Biochemist: The binder covers a mostly helical, heavily charged surface of a bacterial YdhG-like domain-containing protein.

The target sequence is: MRNNPKSKLSGDQQVFEFMKQLEHPLKEEIEEVRRIILSSDERFTEHIKWNAPSFCIENDDRITFNLKGNAFFRLVFHCGAKVKPKAAQPLFEDHTGLLEWQTNDRAVVKFFNENDVKDKEEKLRVVIGKWIGTTSSKVISDTED

The starting minibinder, with 64 residues and two helices, is: GPREQRQRIARLTAILLALERIAIRLLRMARKSGGGERRKLMAQYRAAKRQWRAVRKLADEAKQ

Here is the predicted structure of the unmutated complex.
């Protein structure tokens, strides 16, 4: 394959090198949120896209950091790079209150400090599960207990 | 020298990656567990994070 001679880093190595060079006051909090995401579904993979860590289910980007600014950082929940029909209404009703909807299929969560990450962790895990479940066609992959 | 410093940083980087993978695995296991087993796994997760922070600090110091 043509890409073999280029010796590209694996997705997790890309994110590691990115984080190593990152100068952000909330770097520790960003790392913790990354671990929360990766531990919420075993199917998640990661790579760098749009100049930030991005998390994929079955090679489709679904959650991406926005690390602009110093006072906080954002997670962007989205449906990937593919052009898709515009959703007629929000993908689901967010009972946690965590999501700030930008469009019917794009939402943001902000994090301001260590306590904020801790306080939001369980709500974040709920939202991740619902987002992946709603944006995935893999309805039979998780055998219900 | 510079070559030795780069090699030390590379080894510390490999350790950091391994610790990250271990921490994530422990957290996944804890999320699937309850009671005493979950508490044990969370303690191991916190220990892995402490080790990760220590190695990250060494890697940062090696960079100057």
């Amino acid at each position: 394959m043509r890409n073999n001679p280029k010796s590209k880093l694996s997705g997790d190595q890309q994110v590691f090198e990115f984080m190593k060079q990152l100068e952000h006051p909330l770097k520790e909090e960003i790392e913790e949120v990354r671990r929360i995401i990766l531990s919420s579904d075993e199917r998640f993979t990661e790579h760098i896209k749009w100049n930030a860590p991005s998390f994929c289910i079955e090679n489709d980007d679904r959650i991406t950091f926005n690390l602009k600014g110093n006072a906080f950082f954002r997670l962007v929940f989205h449906c990937g790079a593919k052009v898709k029909p515009k959703a007629a209404q929000p993908l689901f009703e967010d009972h946690t209150g965590l999501l700030e909807w930008q469009t019917n299929d794009r939402a943001v969560v902000k994090f301001f400090n260590e306590n904020d990450v801790k306080d939001k962790e369980e709500k974040l895990r709920v939202v991740i599960g619902k987002w992946i479940g709603t944006t995935s066609s893999k309805v039979i992959s998780d055998t219900e207990d | 020298g510079p070559r030795e410093q780069r090699q030390r940083i590379a080894r510390l980087t490999a350790i950091l990656l391994a610790l990250e993978r271990i921490a994530i695995r422990l957290l996944r296991m804890a999320r699937k567990s309850g009671g005493g087993e979950r508490r044990k796994l969370m303690a191991q997760y916190r220990a892995a994070k402490r080790q990760w922070r220590a190695v990250r600090k060494l890697a940062d110091e090696a960079k100057q």

How are the candidates compared?

Structural biologist: Each is set against the parent sequence, meaning the best design so far. Every structure is computed, and every verdict on binding comes from assessing those modelled interfaces, with nothing measured.

Biochemist: What does L27V do?

Structural biologist: Binder L27, in helix 1, rests against target R35 and S39. With valine, the candidate is predicted to bind far worse. It has no reliable placement on the target, so its contacts are unknown. Valine is shorter and favors helices less, and either property could matter.

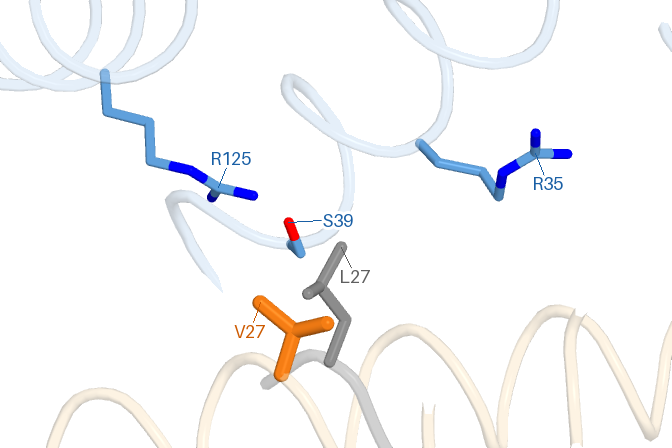
L27V near target R35, S39 and R125, with the old side chain gray, the new one orange and target residues blue. Dashes in these pictures mark polar contacts in a single prediction; the text counts only contacts that most of the models share.

Biochemist: And L16F+R21A+K49T+R53M?

Structural biologist: Binder L16 touches target F16, while R21, K49 and R53 form salt bridges with target D12, E32 and E28, respectively. The modelled interaction gets much weaker. No dependable binding arrangement emerges. Removing the partners of those acidic residues is a plausible cause, but no single mutation can be blamed.

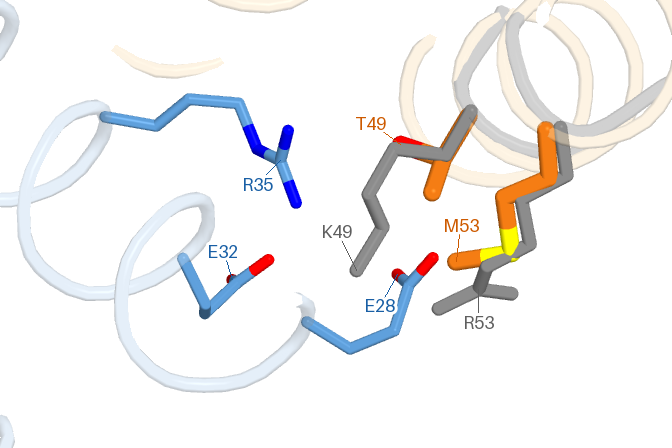
R53M and K49T, overlaid on the parent's pose, with target E28, E32 and R35.

Biochemist: What about E20D?

Structural biologist: Binder E20, in helix 1, makes a salt bridge with target R34. The mutation is predicted to strengthen binding greatly, and this candidate becomes the parent sequence. D20 pairs with both R34 and R35 of the target, despite lying near its acidic E31 and E46. Elsewhere, binder R56 gains a bridge to target E28, while target R35 loses its hydrogen bond to binder Y45 and its like-charge contact with binder K49. The shorter side chain probably positions the same charge better between the arginines.

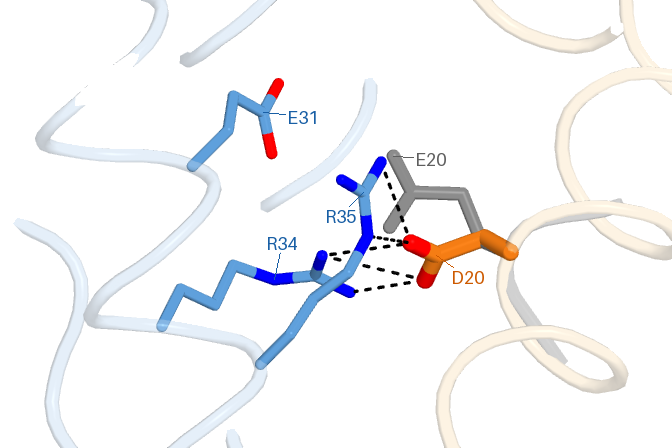
E20D with target E31, R34 and R35.

Biochemist: How does L16F+Y45H+R56L+K63R fare?

Structural biologist: Binder L16 contacts target F16, and Y45 hydrogen-bonds to target E32 while leaning on R35. Binder R56 pairs with target E28, and K63 lies near target K20. This candidate scores far below the parent sequence. The new phenylalanine and arginine keep their predecessors' neighbors, but H45 only grazes target R35, and L56 meets target K20. Binder D20 also loses its bridge to R35. The lost polar contacts may together explain the drop.

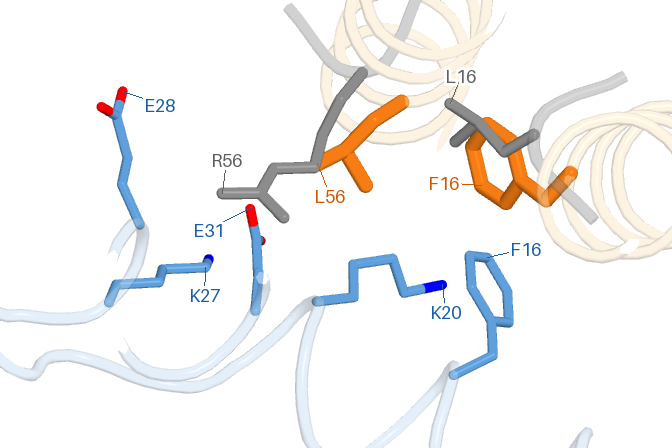
R56L and L16F with target F16, K20, K27, E28 and E31.

Biochemist: What happens with T13V?

Structural biologist: Binder T13, in helix 1, lies against target F16. Predicted binding is essentially unchanged, so the parent sequence stays. The similarly shaped valine touches the same ring, suggesting that threonine's hydroxyl adds little here.

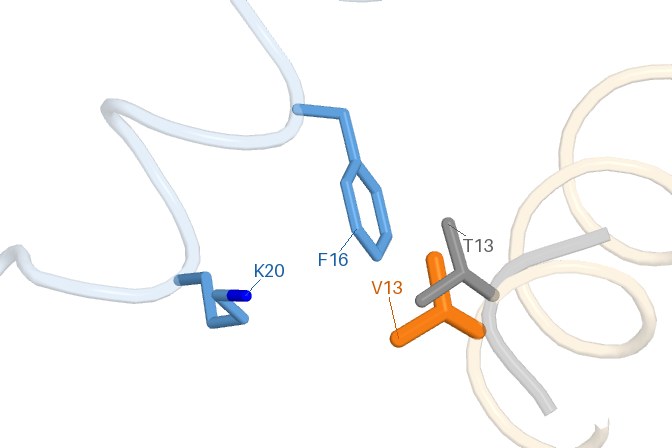
T13V with target F16 and K20.

Biochemist: And L16E+L17E+R28A+K49Q?

Structural biologist: Both binder leucines touch target F16. Binder R28 hydrogen-bonds to the backbone of target L38 and contacts S39 and E42, while binder K49 pairs with target E32. The candidate scores about level with the parent sequence and is not kept. Both glutamates still touch F16, A28 meets target S39, and Q49 hydrogen-bonds to E32. Binder A23 also settles against target R35. These positions seem tolerant, although gains and losses could be cancelling.

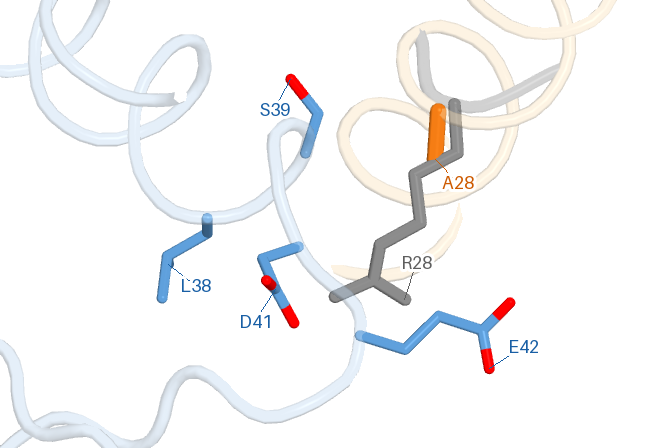
R28A with target L38, S39, D41 and E42.

Biochemist: What does L16I do?

Structural biologist: Binder L16 sits against target F16 from helix 1. The modelled interaction stays about as strong, and leucine remains. Isoleucine preserves the contact, so the ring apparently does not demand one exact shape at this position.

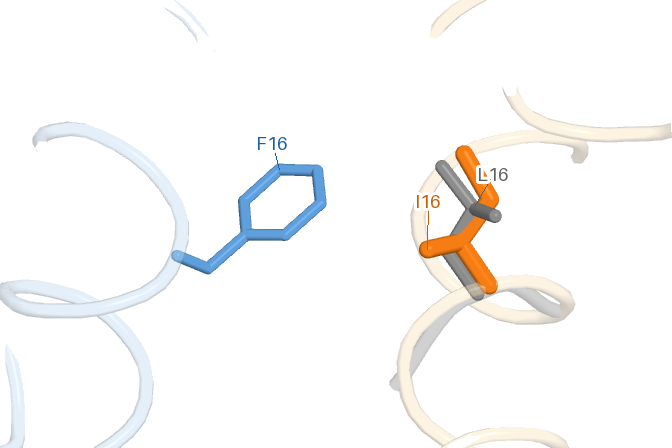
L16I with target F16.

Biochemist: How about L27F+R31K+R53A+K63Y?

Structural biologist: Binder L27 contacts target R35 and S39, and R53 bridges to target E28. Binder R31 and K63 lie near like charges, target R125 and K20. The combination is predicted to diminish binding sharply. Its placement is too uncertain to give contacts. Crowding by the ring at position 27 or loss of the salt bridge could contribute.

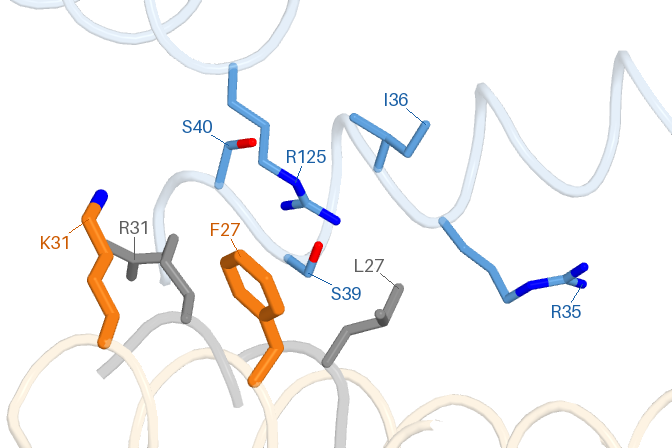
L27F and R31K with target R35, I36, S39, S40 and R125.

Biochemist: And L27Q?

Structural biologist: The binder's leucine offers a nonpolar surface to target R35 and S39. With glutamine, the candidate is predicted to bind worse. Q27 touches and hydrogen-bonds to S39 but loses R35. Taken with valine's result, this suggests that the site favors both leucine's reach and its hydrophobic character, and that a hydrogen bond does not compensate.

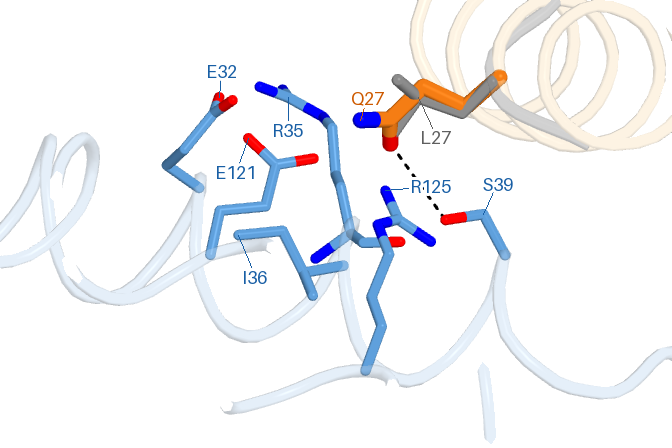
L27Q with target E32, R35, I36, S39, E121 and R125.

Biochemist: What comes of I24L+K32I+R53E+D60P?

Structural biologist: Binder I24 nestles against target R35, L38 and S39. Binder K32 and R53 pair with target E42 and E28, and D60 has no consistent partner. The modelled interaction becomes far weaker. L24 loses S39, I32 loses the bridge, E53 faces the like-charged E28, and P60 just brushes target K20. Charge repulsion and a proline disrupting helix 2 are both plausible causes, which this candidate cannot separate.

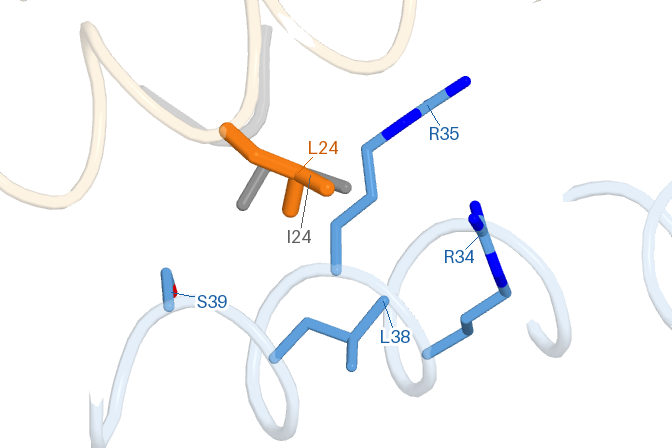
I24L with target R34, R35, L38 and S39.

Biochemist: What about L27T+Y45W+R56E+D60Y?

Structural biologist: Binder L27 touches target R35 and S39, and Y45 engages target E32 and R35. Binder R56 pairs with target E28 near K27, while D60 lacks a stable contact. This candidate scores far below the parent sequence. It finds no trustworthy position on the target. The other replacements of L27 make threonine a suspect, but its effect is not isolated.

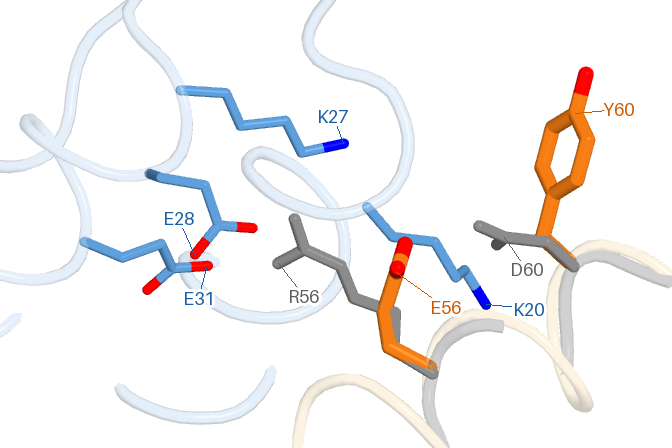
R56E and D60Y, overlaid on the parent's pose, with target K20, K27, E28 and E31.

Biochemist: And A23S?

Structural biologist: Binder A23, in helix 1, makes only glancing contact with target R35. Serine is predicted to weaken binding. It has no lasting target contact, and neighboring binder I24 loses touch with target R35 and S39. The added hydroxyl may disturb the close fit of this stretch of helix.

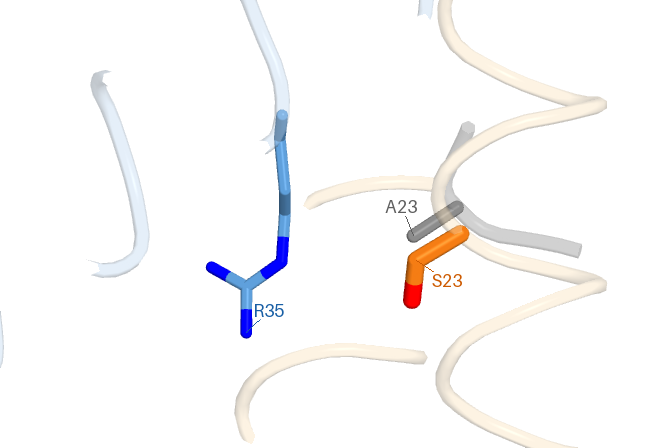
A23S with target R35.

Biochemist: How does K63W compare?

Structural biologist: Binder K63, at the end of helix 2, lies near the positive charge of target K20. Predicted binding hardly changes, and the mutation is not carried forward. Tryptophan rests against K20 and removes the like-charge pairing, so the contacts alone do not explain the lack of benefit.

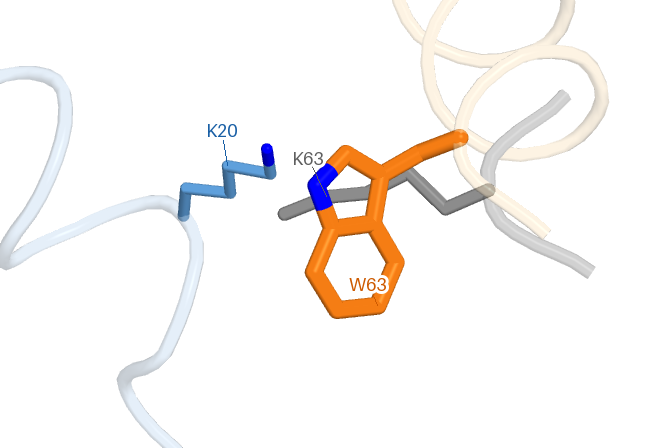
K63W with target K20.

Biochemist: What happens with L17F+R21W+Y45T+R53K?

Structural biologist: Binder L17 touches target F16, R21 and R53 bridge to target D12 and E28, and Y45 contacts target E32 and R35. The candidate is predicted to bind much worse. The modelled complex is too uncertain to interpret. Added bulk on helix 1 or loss of the R21 and Y45 interactions might be responsible.

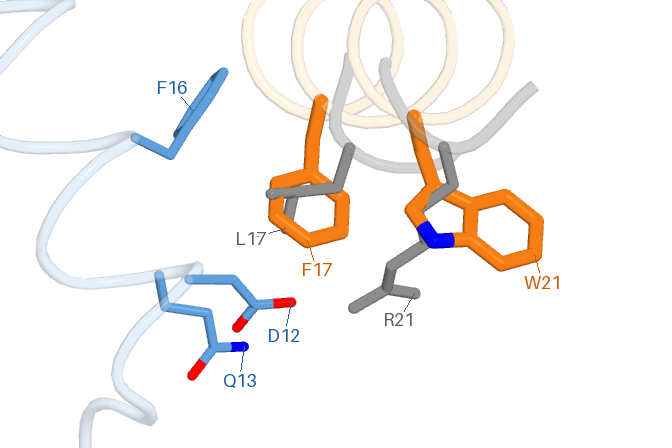
L17F and R21W with target D12, Q13 and F16.

Biochemist: And M42R?

Structural biologist: Binder M42, in helix 2, has no persistent contact with the target. Arginine is predicted to boost binding, and it joins E20D in the parent sequence. R42 forms a salt bridge with target E121, though it also approaches target R125, and binder R31 gains contact with target S40. The new charge pair probably outweighs the nearby repulsion.

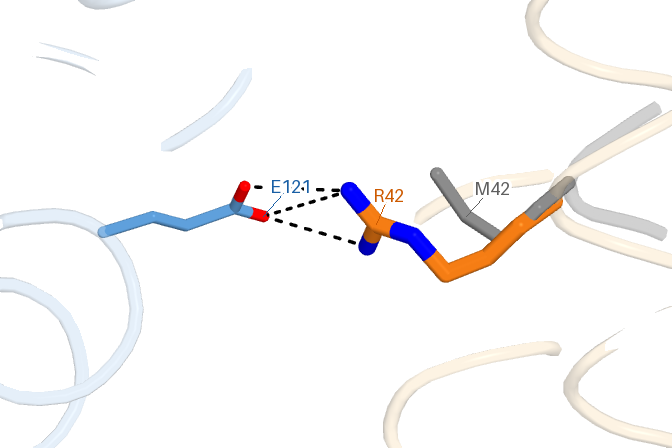
M42R with target E121.

Biochemist: What about R3E+R31S+R56E+A59Y?

Structural biologist: Binder R3 and A59 have no regular target partners. Binder R31 hydrogen-bonds to the backbone of target S40 but lies against positive R125, and binder R56 pairs with target E28. The modelled interaction gets stronger, making this the parent sequence. E3 stays unengaged, S31 touches target R125 without repulsion, E56 bridges to target K20, and Y59 lies against target F16 and K20. Binder R28 gains hydrogen bonds to the target backbone at S39 and S40, while binder K32 and W52 lose target E42 and E31.

Less positive charge near R125 and better coverage of K20 may both help, though no mutation earns individual credit. R56E also appears in a candidate predicted to bind far worse, so the accompanying mutations matter.

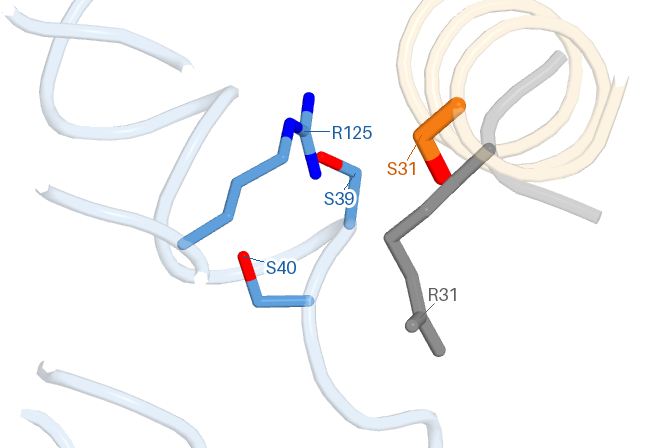
R31S with target S39, S40 and R125.

Biochemist: Which design ranks highest overall?

Structural biologist: The one carrying R3E+E20D+R31S+M42R+R56E+A59Y. It is predicted to bind far better than the start, with a confidently modelled interface.

Its sequence is: GPEEQRQRIARLTAILLALDRIAIRLLRMASKSGGGERRKLRAQYRAAKRQWRAVEKLYDEAKQ

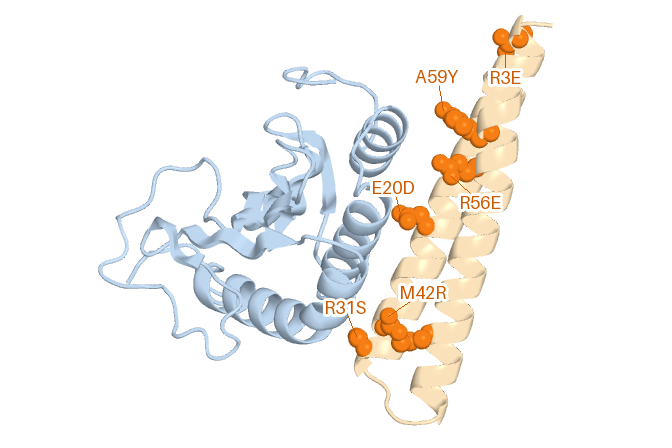
The whole final complex, with the target pale blue, the binder pale orange and side chains that differ from the start as orange spheres.

Biochemist: So what does this target want from a binder?

Structural biologist: The predictions favor a close fit between helix 1 and the target stretch from R34 to S39. That means a short acid, aspartate, at binder position 20 facing target R34 and R35, alanine at 23 and leucine at 27. Binder I24 adds nonpolar contact there, although it is never changed alone.

Around that center, they favor complementary charges: binder R21 with target D12, R28 with E42, R38 with E122, R42 with E121, K49 with E32, and E56 and D60 with K20. Of these, only R42 is supported by a single mutation. The best design also places binder Y45 against target E32 and R35, binder Y59 against target F16 and K20, and a small neutral residue at 31 beside target R125. Binder positions 13, 16 and 63 appear more forgiving.

The predictions argue against valine or glutamine at binder position 27 and serine at 23. More tentatively, they disfavor replacing Y45, removing several salt bridges together, placing an acid opposite target E28, or putting proline into helix 2.